Interviewer: The target is the bacterial chemotaxis protein CheW: MCGRSGLKMANRQIIVFFLENKRYGVEIENVNDIYEKMESVRVPNTDEFIDGIINLRGDVVTLINLKKRLKVDRVKEEENIIICEMNKDKFGLTVDGIDGIIRLEKNENETPTDSGFIKGFIEKDGKQIIIIDLKKILTKN

The starting binder is this nanobody: QVQLVESGGGLVQVGGSLRLSCVVSGSTSPGVLMGWYRQAPGKRREMVADILSSGLTDYAGSVKGRFTISRDNAKKTSYLQMNNVKPEDTGVYYCRLYFGGSYWGQGTQVTVSS

A model of the two together, with the target as the first chain:
Amino acid sequence: MCGRSGLKMANRQIIVFFLENKRYGVEIENVNDIYEKMESVRVPNTDEFIDGIINLRGDVVTLINLKKRLKVDRVKEEENIIICEMNKDKFGLTVDGIDGIIRLEKNENETPTDSGFIKGFIEKDGKQIIIIDLKKILTKN
Amino acid sequence: QVQLVESGGGLVQVGGSLRLSCVVSGSTSPGVLMGWYRQAPGKRREMVADILSSGLTDYAGSVKGRFTISRDNAKKTSYLQMNNVKPEDTGVYYCRLYFGGSYWGQGTQVTVSS
Repeated sequence: MCGRSGLKMANRQIIVFFLENKRYGVEIENVNDIYEKMESVRVPNTDEFIDGIINLRGDVVTLINLKKRLKVDRVKEEENIIICEMNKDKFGLTVDGIDGIIRLEKNENETPTDSGFIKGFIEKDGKQIIIIDLKKILTKN
Repeated sequence: QVQLVESGGGLVQVGGSLRLSCVVSGSTSPGVLMGWYRQAPGKRREMVADILSSGLTDYAGSVKGRFTISRDNAKKTSYLQMNNVKPEDTGVYYCRLYFGGSYWGQGTQVTVSS
């Protein structure tokens, strides 16, 4: 059983990754694992932003090409897959590369936005990080 | 059912070295993040080092260049190599696994003596 008396949880940890030359982020609580790019099996009659499926330890996981989903130009090769889970739905995000983790205080605010797939921006060390709304990534417009 | 067991703590002289290990049991995955935190008496728990499943690492400024975190995903184990230890490194060291939530070990005492 987890949890110990007196322990303090990190307020927010964001996995930071690249799509082309821009930094994006997702909350670590929605991330199960990170892999190098692997071969996927294409599924006919799926949306154009679906790269295919992979088998992860017996689980069939759908890969969403995040640049295609966000309609970002695709010049650089996607080199990593971020495995995410929300409410029992496991899926993968194909991204260009992993930049690392940033840690934020709980009361550190992001600048919110009403733009489609983006829920806000965080500025740290002179770099802007675009925070992705994973719920909207999964849902159709 | 997920359990984290730290080992390797103890007494170490200033300037010496110590290696901590954390073995994860009860999980089907080695997790996206393994880490080490520490807590000295009267102080809040602080991050020491993190390592992603990709191998990317991050360190507290106070330990950069002296401590090295590593992980063996097949053995579901993380390691903290502590070199050139200082009195301020004294405390209880906790390992952390992040996989759908945070899991913590019970802690292992490290005491740096002069």

How do they fit together?

Designer: All structures and outcomes here, whether gain, loss or no change, are computational predictions, not measurements. Nanobody numbering is sequential along the chain. In CDR1, Val32 nestles among target Ile28 and Val31 through Ile34, with a backbone hydrogen bond to Asn32. In CDR2, Asp50 and Asp58 form salt bridges with target Arg103, Ser53 hydrogen-bonds to Asp33 and the Ile34 backbone, and Leu52 and Leu56 cover isoleucines. In CDR3, Arg96 bonds to target Gln13, Tyr98 rests against Ile28 and Glu29, and Phe99 against Asn32.

Interviewer: What does p.Gly31Gln do in the binder's CDR1?

Designer: It ranks lower than the start, which remains the baseline. Gly31 only grazes target Asn32 and Asp33, and with glutamine the complex cannot be placed reliably. Glycine may allow a backbone shape that side chains disfavor.

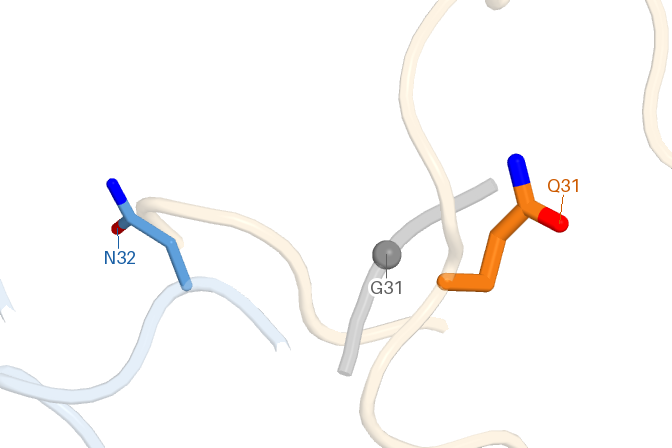
The p.Gly31Gln substitution near target Asn32, with the old side chain gray, the new one orange and target residues blue. Dashes in these pictures mark polar contacts in a single prediction; a bond that most other predictions lack is treated as absent in the text.

Interviewer: And p.Ser54Val/p.Phe99Gly, in CDR2 and CDR3?

Designer: A large predicted gain, making this the baseline. Ser54 hardly reaches target Ile34, whereas valine settles against it, a natural hydrophobic pairing. Removing the Phe99 ring gives up packing on target Asn32, but binder Gly100 gains a backbone hydrogen bond to that residue. Framework Trp104 loses touch with target Met9. Either substitution, or both, could be responsible.

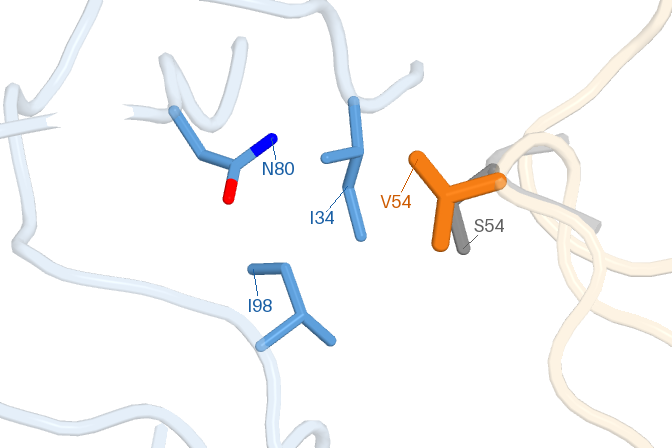
The p.Ser54Val substitution with target Ile34, Asn80 and Ile98.

Interviewer: How about p.Asp58Lys in CDR2?

Designer: It is predicted to impair binding severely. Asp58 pairs with target Arg103, and lysine would turn that attraction into repulsion. That probably explains why no dependable binding mode emerges.

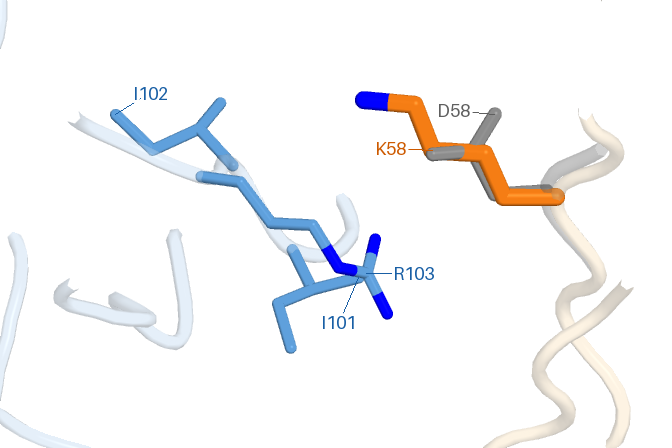
The p.Asp58Lys substitution with target Ile101, Ile102 and Arg103.

Interviewer: What about p.Asp50Leu/p.Leu52Tyr in the same loop?

Designer: That ranks far lower, and its placement is uncertain. Leucine cannot keep Asp50's salt bridge to target Arg103, and tyrosine may be too bulky where Leu52 lies against target Gly100. I can't separate the effects.

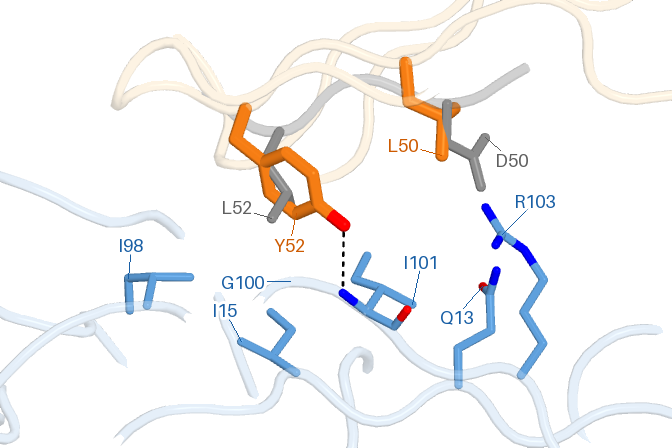
The p.Asp50Leu/p.Leu52Tyr substitutions with target Ile15, Gly100, Arg103 and nearby residues.

Interviewer: How does p.Gly31Tyr fare?

Designer: A predicted loss. Tyrosine skims target Asn32 and Asp33 just as glycine does, while binder Pro30 gains contact with Asp33 and Leu52 with target Ile101. Those contacts don't explain the drop, though a preference for glycine would fit the glutamine result too.

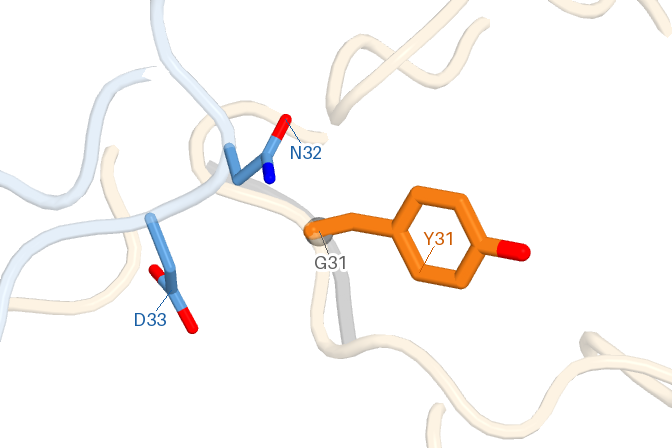
The p.Gly31Tyr substitution with target Asn32 and Asp33.

Interviewer: Take p.Val32Ala/p.Leu52Phe.

Designer: The predicted loss is large, with no trustworthy complex to inspect. Alanine would fill less of the space Val32 occupies between target Ile28 and Ile34, while phenylalanine might crowd target Gly100. Either could unsettle the fit.

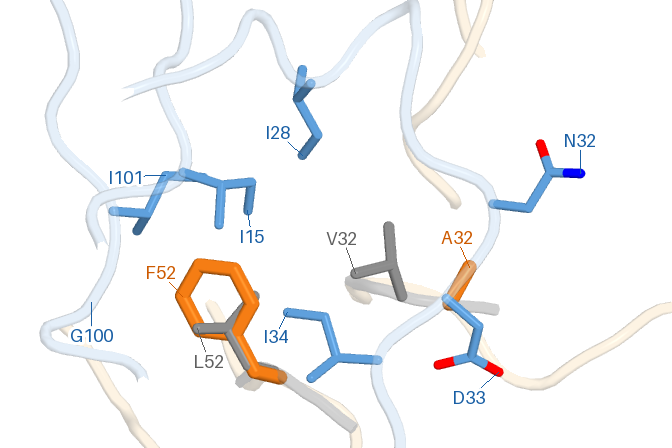
The p.Val32Ala/p.Leu52Phe variant laid onto the earlier design's pose, with target residues including Ile28, Ile34 and Gly100.

Interviewer: What happens with p.Arg96Trp in CDR3?

Designer: It ranks much lower. In the baseline, Arg96 only brushes target Gln13, so lost contact hardly accounts for it. The variant's position is unresolved; perhaps a rigid ring fits poorly at the base of the loop.

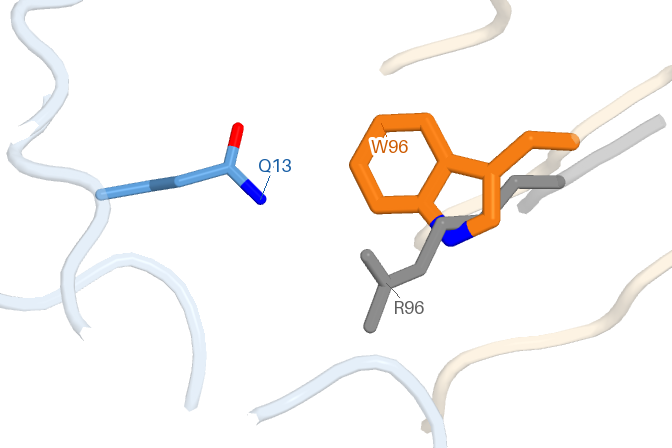
The p.Arg96Trp substitution with target Gln13.

Interviewer: And p.Ser53Tyr/p.Tyr98Phe?

Designer: Together they are predicted to impair binding greatly, leaving no settled arrangement. Ser53 bonds to target Asp33 and the Ile34 backbone, which tyrosine's distant hydroxyl could hardly reproduce. Phenylalanine keeps the ring that Tyr98 lays against target Ile28, so I suspect position 53, without proof.

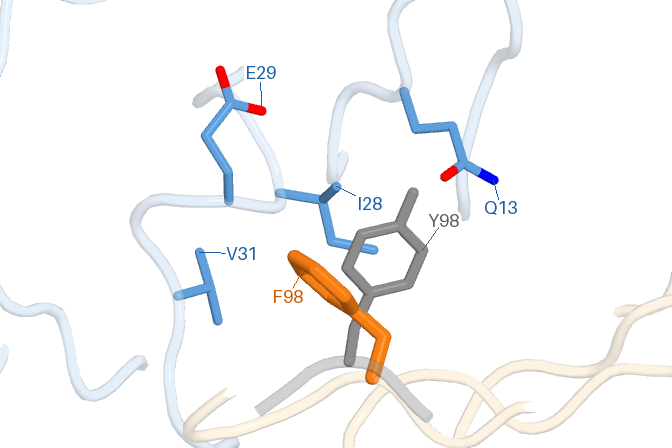
The p.Tyr98Phe substitution with target Gln13, Ile28, Glu29 and Val31.

Interviewer: What does p.Leu52Thr/p.Arg96Leu give?

Designer: A steep predicted loss, and an unclear docking position. Threonine is shorter and more polar than Leu52, so it may cover target Gly100 poorly. Leucine at 96 removes the charged, hydrogen-bonding group near target Gln13. Both are plausible causes.

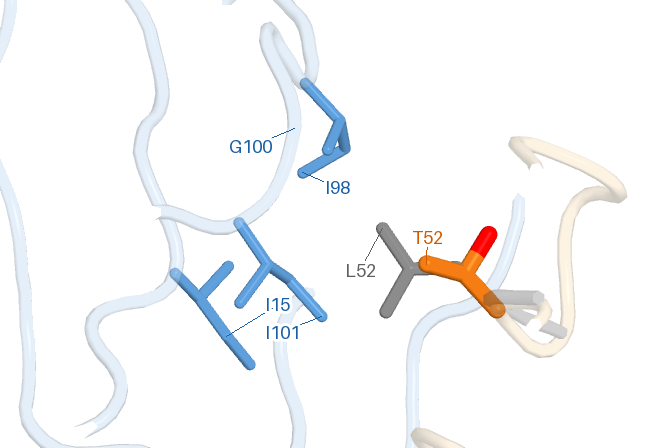
The p.Leu52Thr substitution with target Ile15, Ile98, Gly100 and Ile101.

Interviewer: How does p.Leu52Phe/p.Tyr98Ile compare?

Designer: Far lower in the ranking, with no reliable fit. It alters the side chains facing target Gly100 and Ile28, respectively. Leucine's size and shape may suit position 52, but every replacement so far comes with another substitution, so that remains an inference.

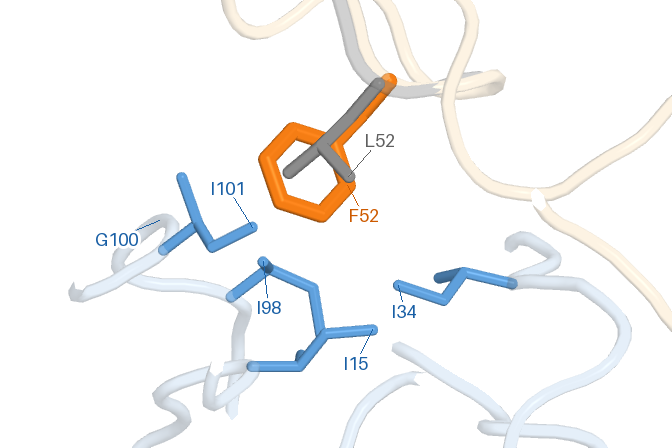
The p.Leu52Phe substitution with target Gly100, Ile101 and nearby isoleucines.

Interviewer: What about p.Val32His?

Designer: On its own, it is predicted to impair binding sharply, and the orientation becomes uncertain. Valine fits snugly among target Ile28, Val31 and Ile34. A larger, polar ring probably suits that hydrophobic spot badly and could disturb the backbone bond to target Asn32.

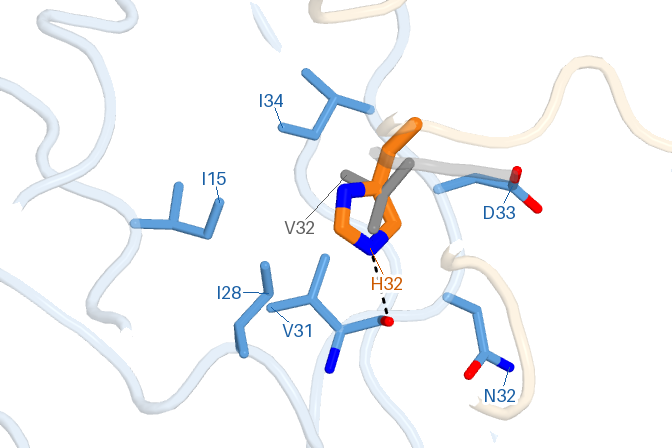
The p.Val32His substitution with target Ile15, Ile28 and Val31 through Ile34.

Interviewer: And p.Ser29Glu in CDR1?

Designer: It ranks about level, so the baseline stays. Ser29 lies at the fringe of target Asp33 and Arg57. Glutamate forms salt bridges with target Arg57 and Lys90 but approaches the negative Asp33, and binder Leu52 picks up target Ile101. Attraction and repulsion may cancel.

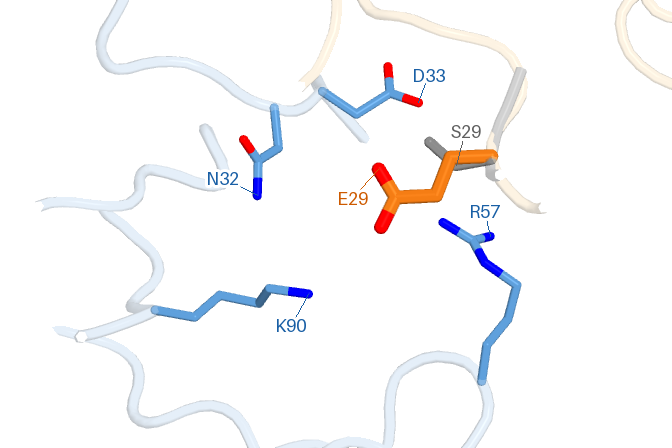
The p.Ser29Glu substitution with target Asn32, Asp33, Arg57 and Lys90.

Interviewer: What does p.Ser53Asn do?

Designer: It ranks lower. Asparagine keeps serine's bonds to target Asp33 and the Ile34 backbone, and adds packing on Ile34. Binder Asp50 gains a bond to target Gln13 and Leu52 reaches Ile101, but Val32 loses target Ile28. That lost packing might outweigh the additions.

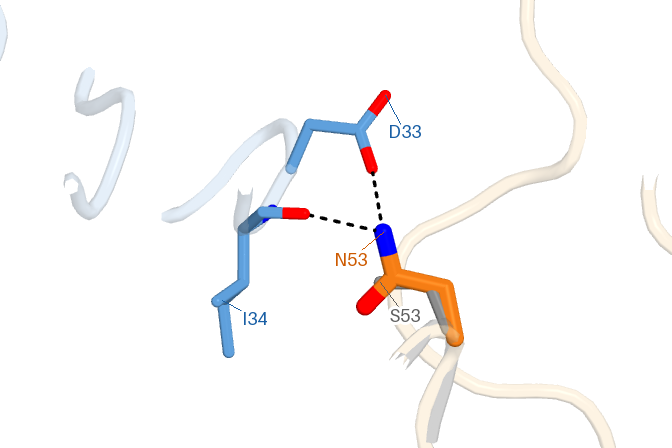
The p.Ser53Asn substitution with target Asp33 and Ile34.

Interviewer: Consider p.Leu33His/p.Gly100Arg, in CDR1 and CDR3.

Designer: A heavy predicted loss, without a well-defined complex. Leu33 contacts target Ile28 and Ile101, hydrophobic neighbors less suited to histidine. Arginine might also disturb the backbone bond from binder Gly100 to target Asn32, though neither effect is isolated.

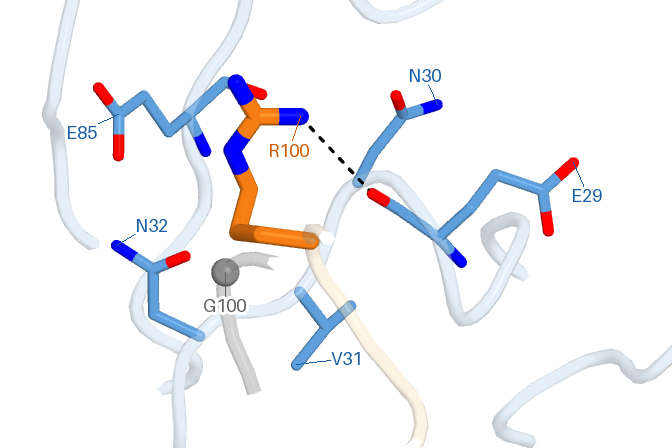
The p.Gly100Arg substitution with target Glu29 through Asn32 and Glu85.

Interviewer: And p.Ser29Trp/p.Ser102Gly?

Designer: This variant ranks far lower and cannot be positioned with confidence. Ser29 has only glancing contact with target Asp33 and Arg57, and Ser102 in CDR3 has no persistent partner, so the contacts explain little. Tryptophan's bulk or glycine's flexibility might upset the loops.

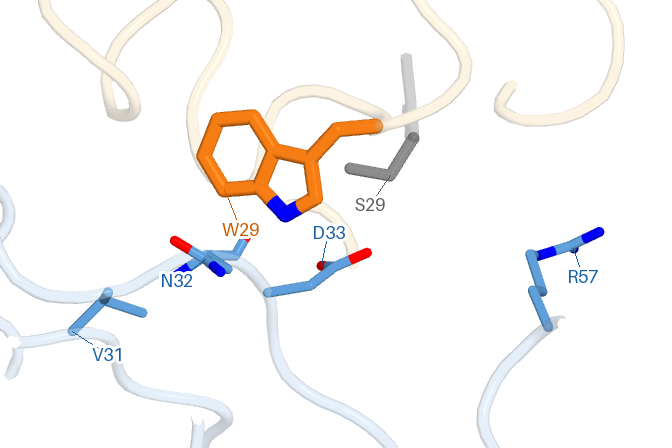
The p.Ser29Trp substitution with target Val31, Asn32, Asp33 and Arg57.

Interviewer: What comes of p.Tyr98Lys/p.Ser102Asp?

Designer: It is predicted to improve binding and becomes the baseline. Like tyrosine, Lys98 leans on target Ile28, and it adds a hydrogen bond to Gln13. Lysine offers both a hydrocarbon stem and a polar tip. Asp102 has no lasting target contact, but an indirect contribution remains possible.

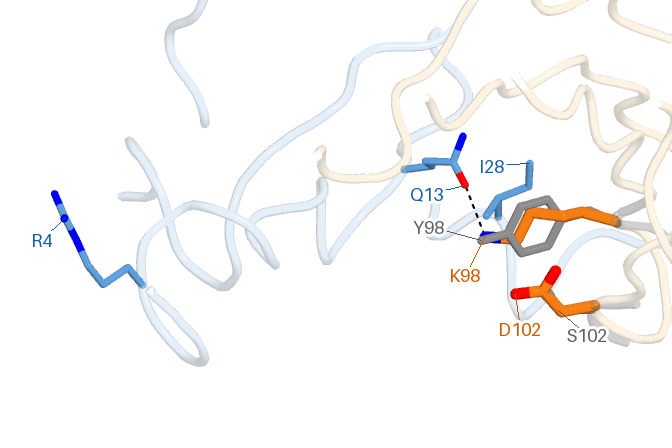
The p.Tyr98Lys/p.Ser102Asp substitutions with target Arg4, Gln13 and Ile28.

Interviewer: How does p.Gly100Leu fare?

Designer: Essentially no predicted change, so it isn't kept. Leucine contacts target Asn30, Val31, Asn32 and Glu85, and the backbone bond shifts from Asn32 to Val31. Meanwhile, binder Val32 loses its backbone bond to target Asn32, and Met47 loses contact with Arg103. These seem to offset the new packing.

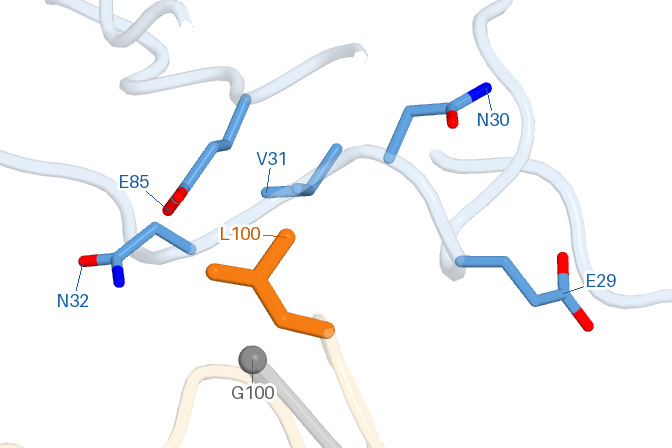
The p.Gly100Leu substitution with target Glu29 through Asn32 and Glu85.

Interviewer: And p.Ser53Asn on this baseline?

Designer: Here it brings a predicted gain and is carried forward. Asn53 keeps the bond to target Ile34's backbone but releases Asp33, which now bonds to binder Ser29 and the Gly31 backbone. Asp50 gains a bond to target Gln13 as Lys98 loses its own, and Leu33 loses target Ile101. This time Val32 retains target Ile28. The baselines differ only at 98 and 102, so those residues apparently change how asparagine is accommodated.

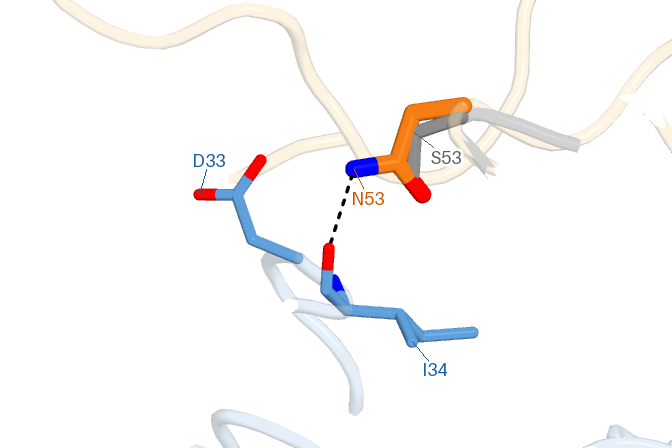
The p.Ser53Asn substitution with target Asp33 and Ile34.

Interviewer: Which design is best overall?

Designer: The one carrying p.Ser53Asn/p.Ser54Val/p.Tyr98Lys/p.Phe99Gly/p.Ser102Asp, which ranks far higher than the start and has a confidently modelled interface.

Its sequence is: QVQLVESGGGLVQVGGSLRLSCVVSGSTSPGVLMGWYRQAPGKRREMVADILNVGLTDYAGSVKGRFTISRDNAKKTSYLQMNNVKPEDTGVYYCRLKGGGDYWGQGTQVTVSS

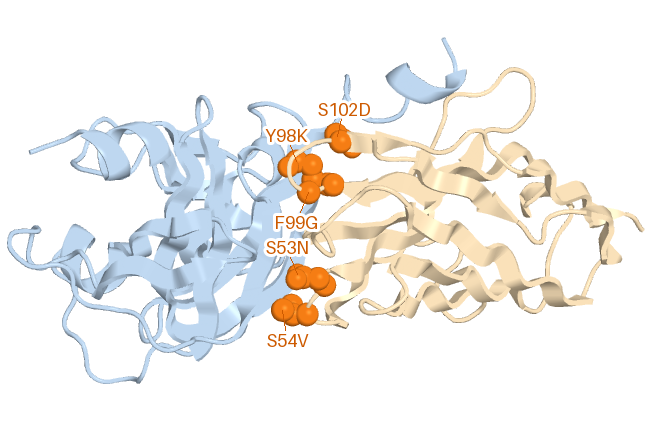
The whole final complex, target pale blue and binder pale orange, with side chains that differ from the start as orange spheres.

Interviewer: So what does this target want from a binder?

Designer: The predictions favor well-fitting hydrophobic side chains bordered by polar contacts. Binder Val32 is central, sitting among target Ile28, Val31 and Ile34 with its backbone bonded to Asn32. Leu33 adds contact with target Ile28 and Val54 with Ile34, while Leu52 and Leu56 cover the strand from Ile98 to Ile101.

Around them, the predictions favor an acid at binder 58 for target Arg103, and Asp50 and Arg96 as partners for target Gln13. Position 53 suits a small hydrogen-bonding residue facing the target's Ile34 backbone, with serine or asparagine preferred depending on CDR3. Lys98 combines packing with bonds to the backbone of target Ile28 and Val31. Glycine is favored at 31, and Gly99 and Asp102 belong to improved variants without individual proof.

They argue against a positive charge at 58, histidine at 32, tryptophan at 96 and larger residues at 31, and less certainly against rings at 52 or 53. Extra contacts at 29 or 100 bring no predicted benefit when they also introduce repulsion or displace existing bonds.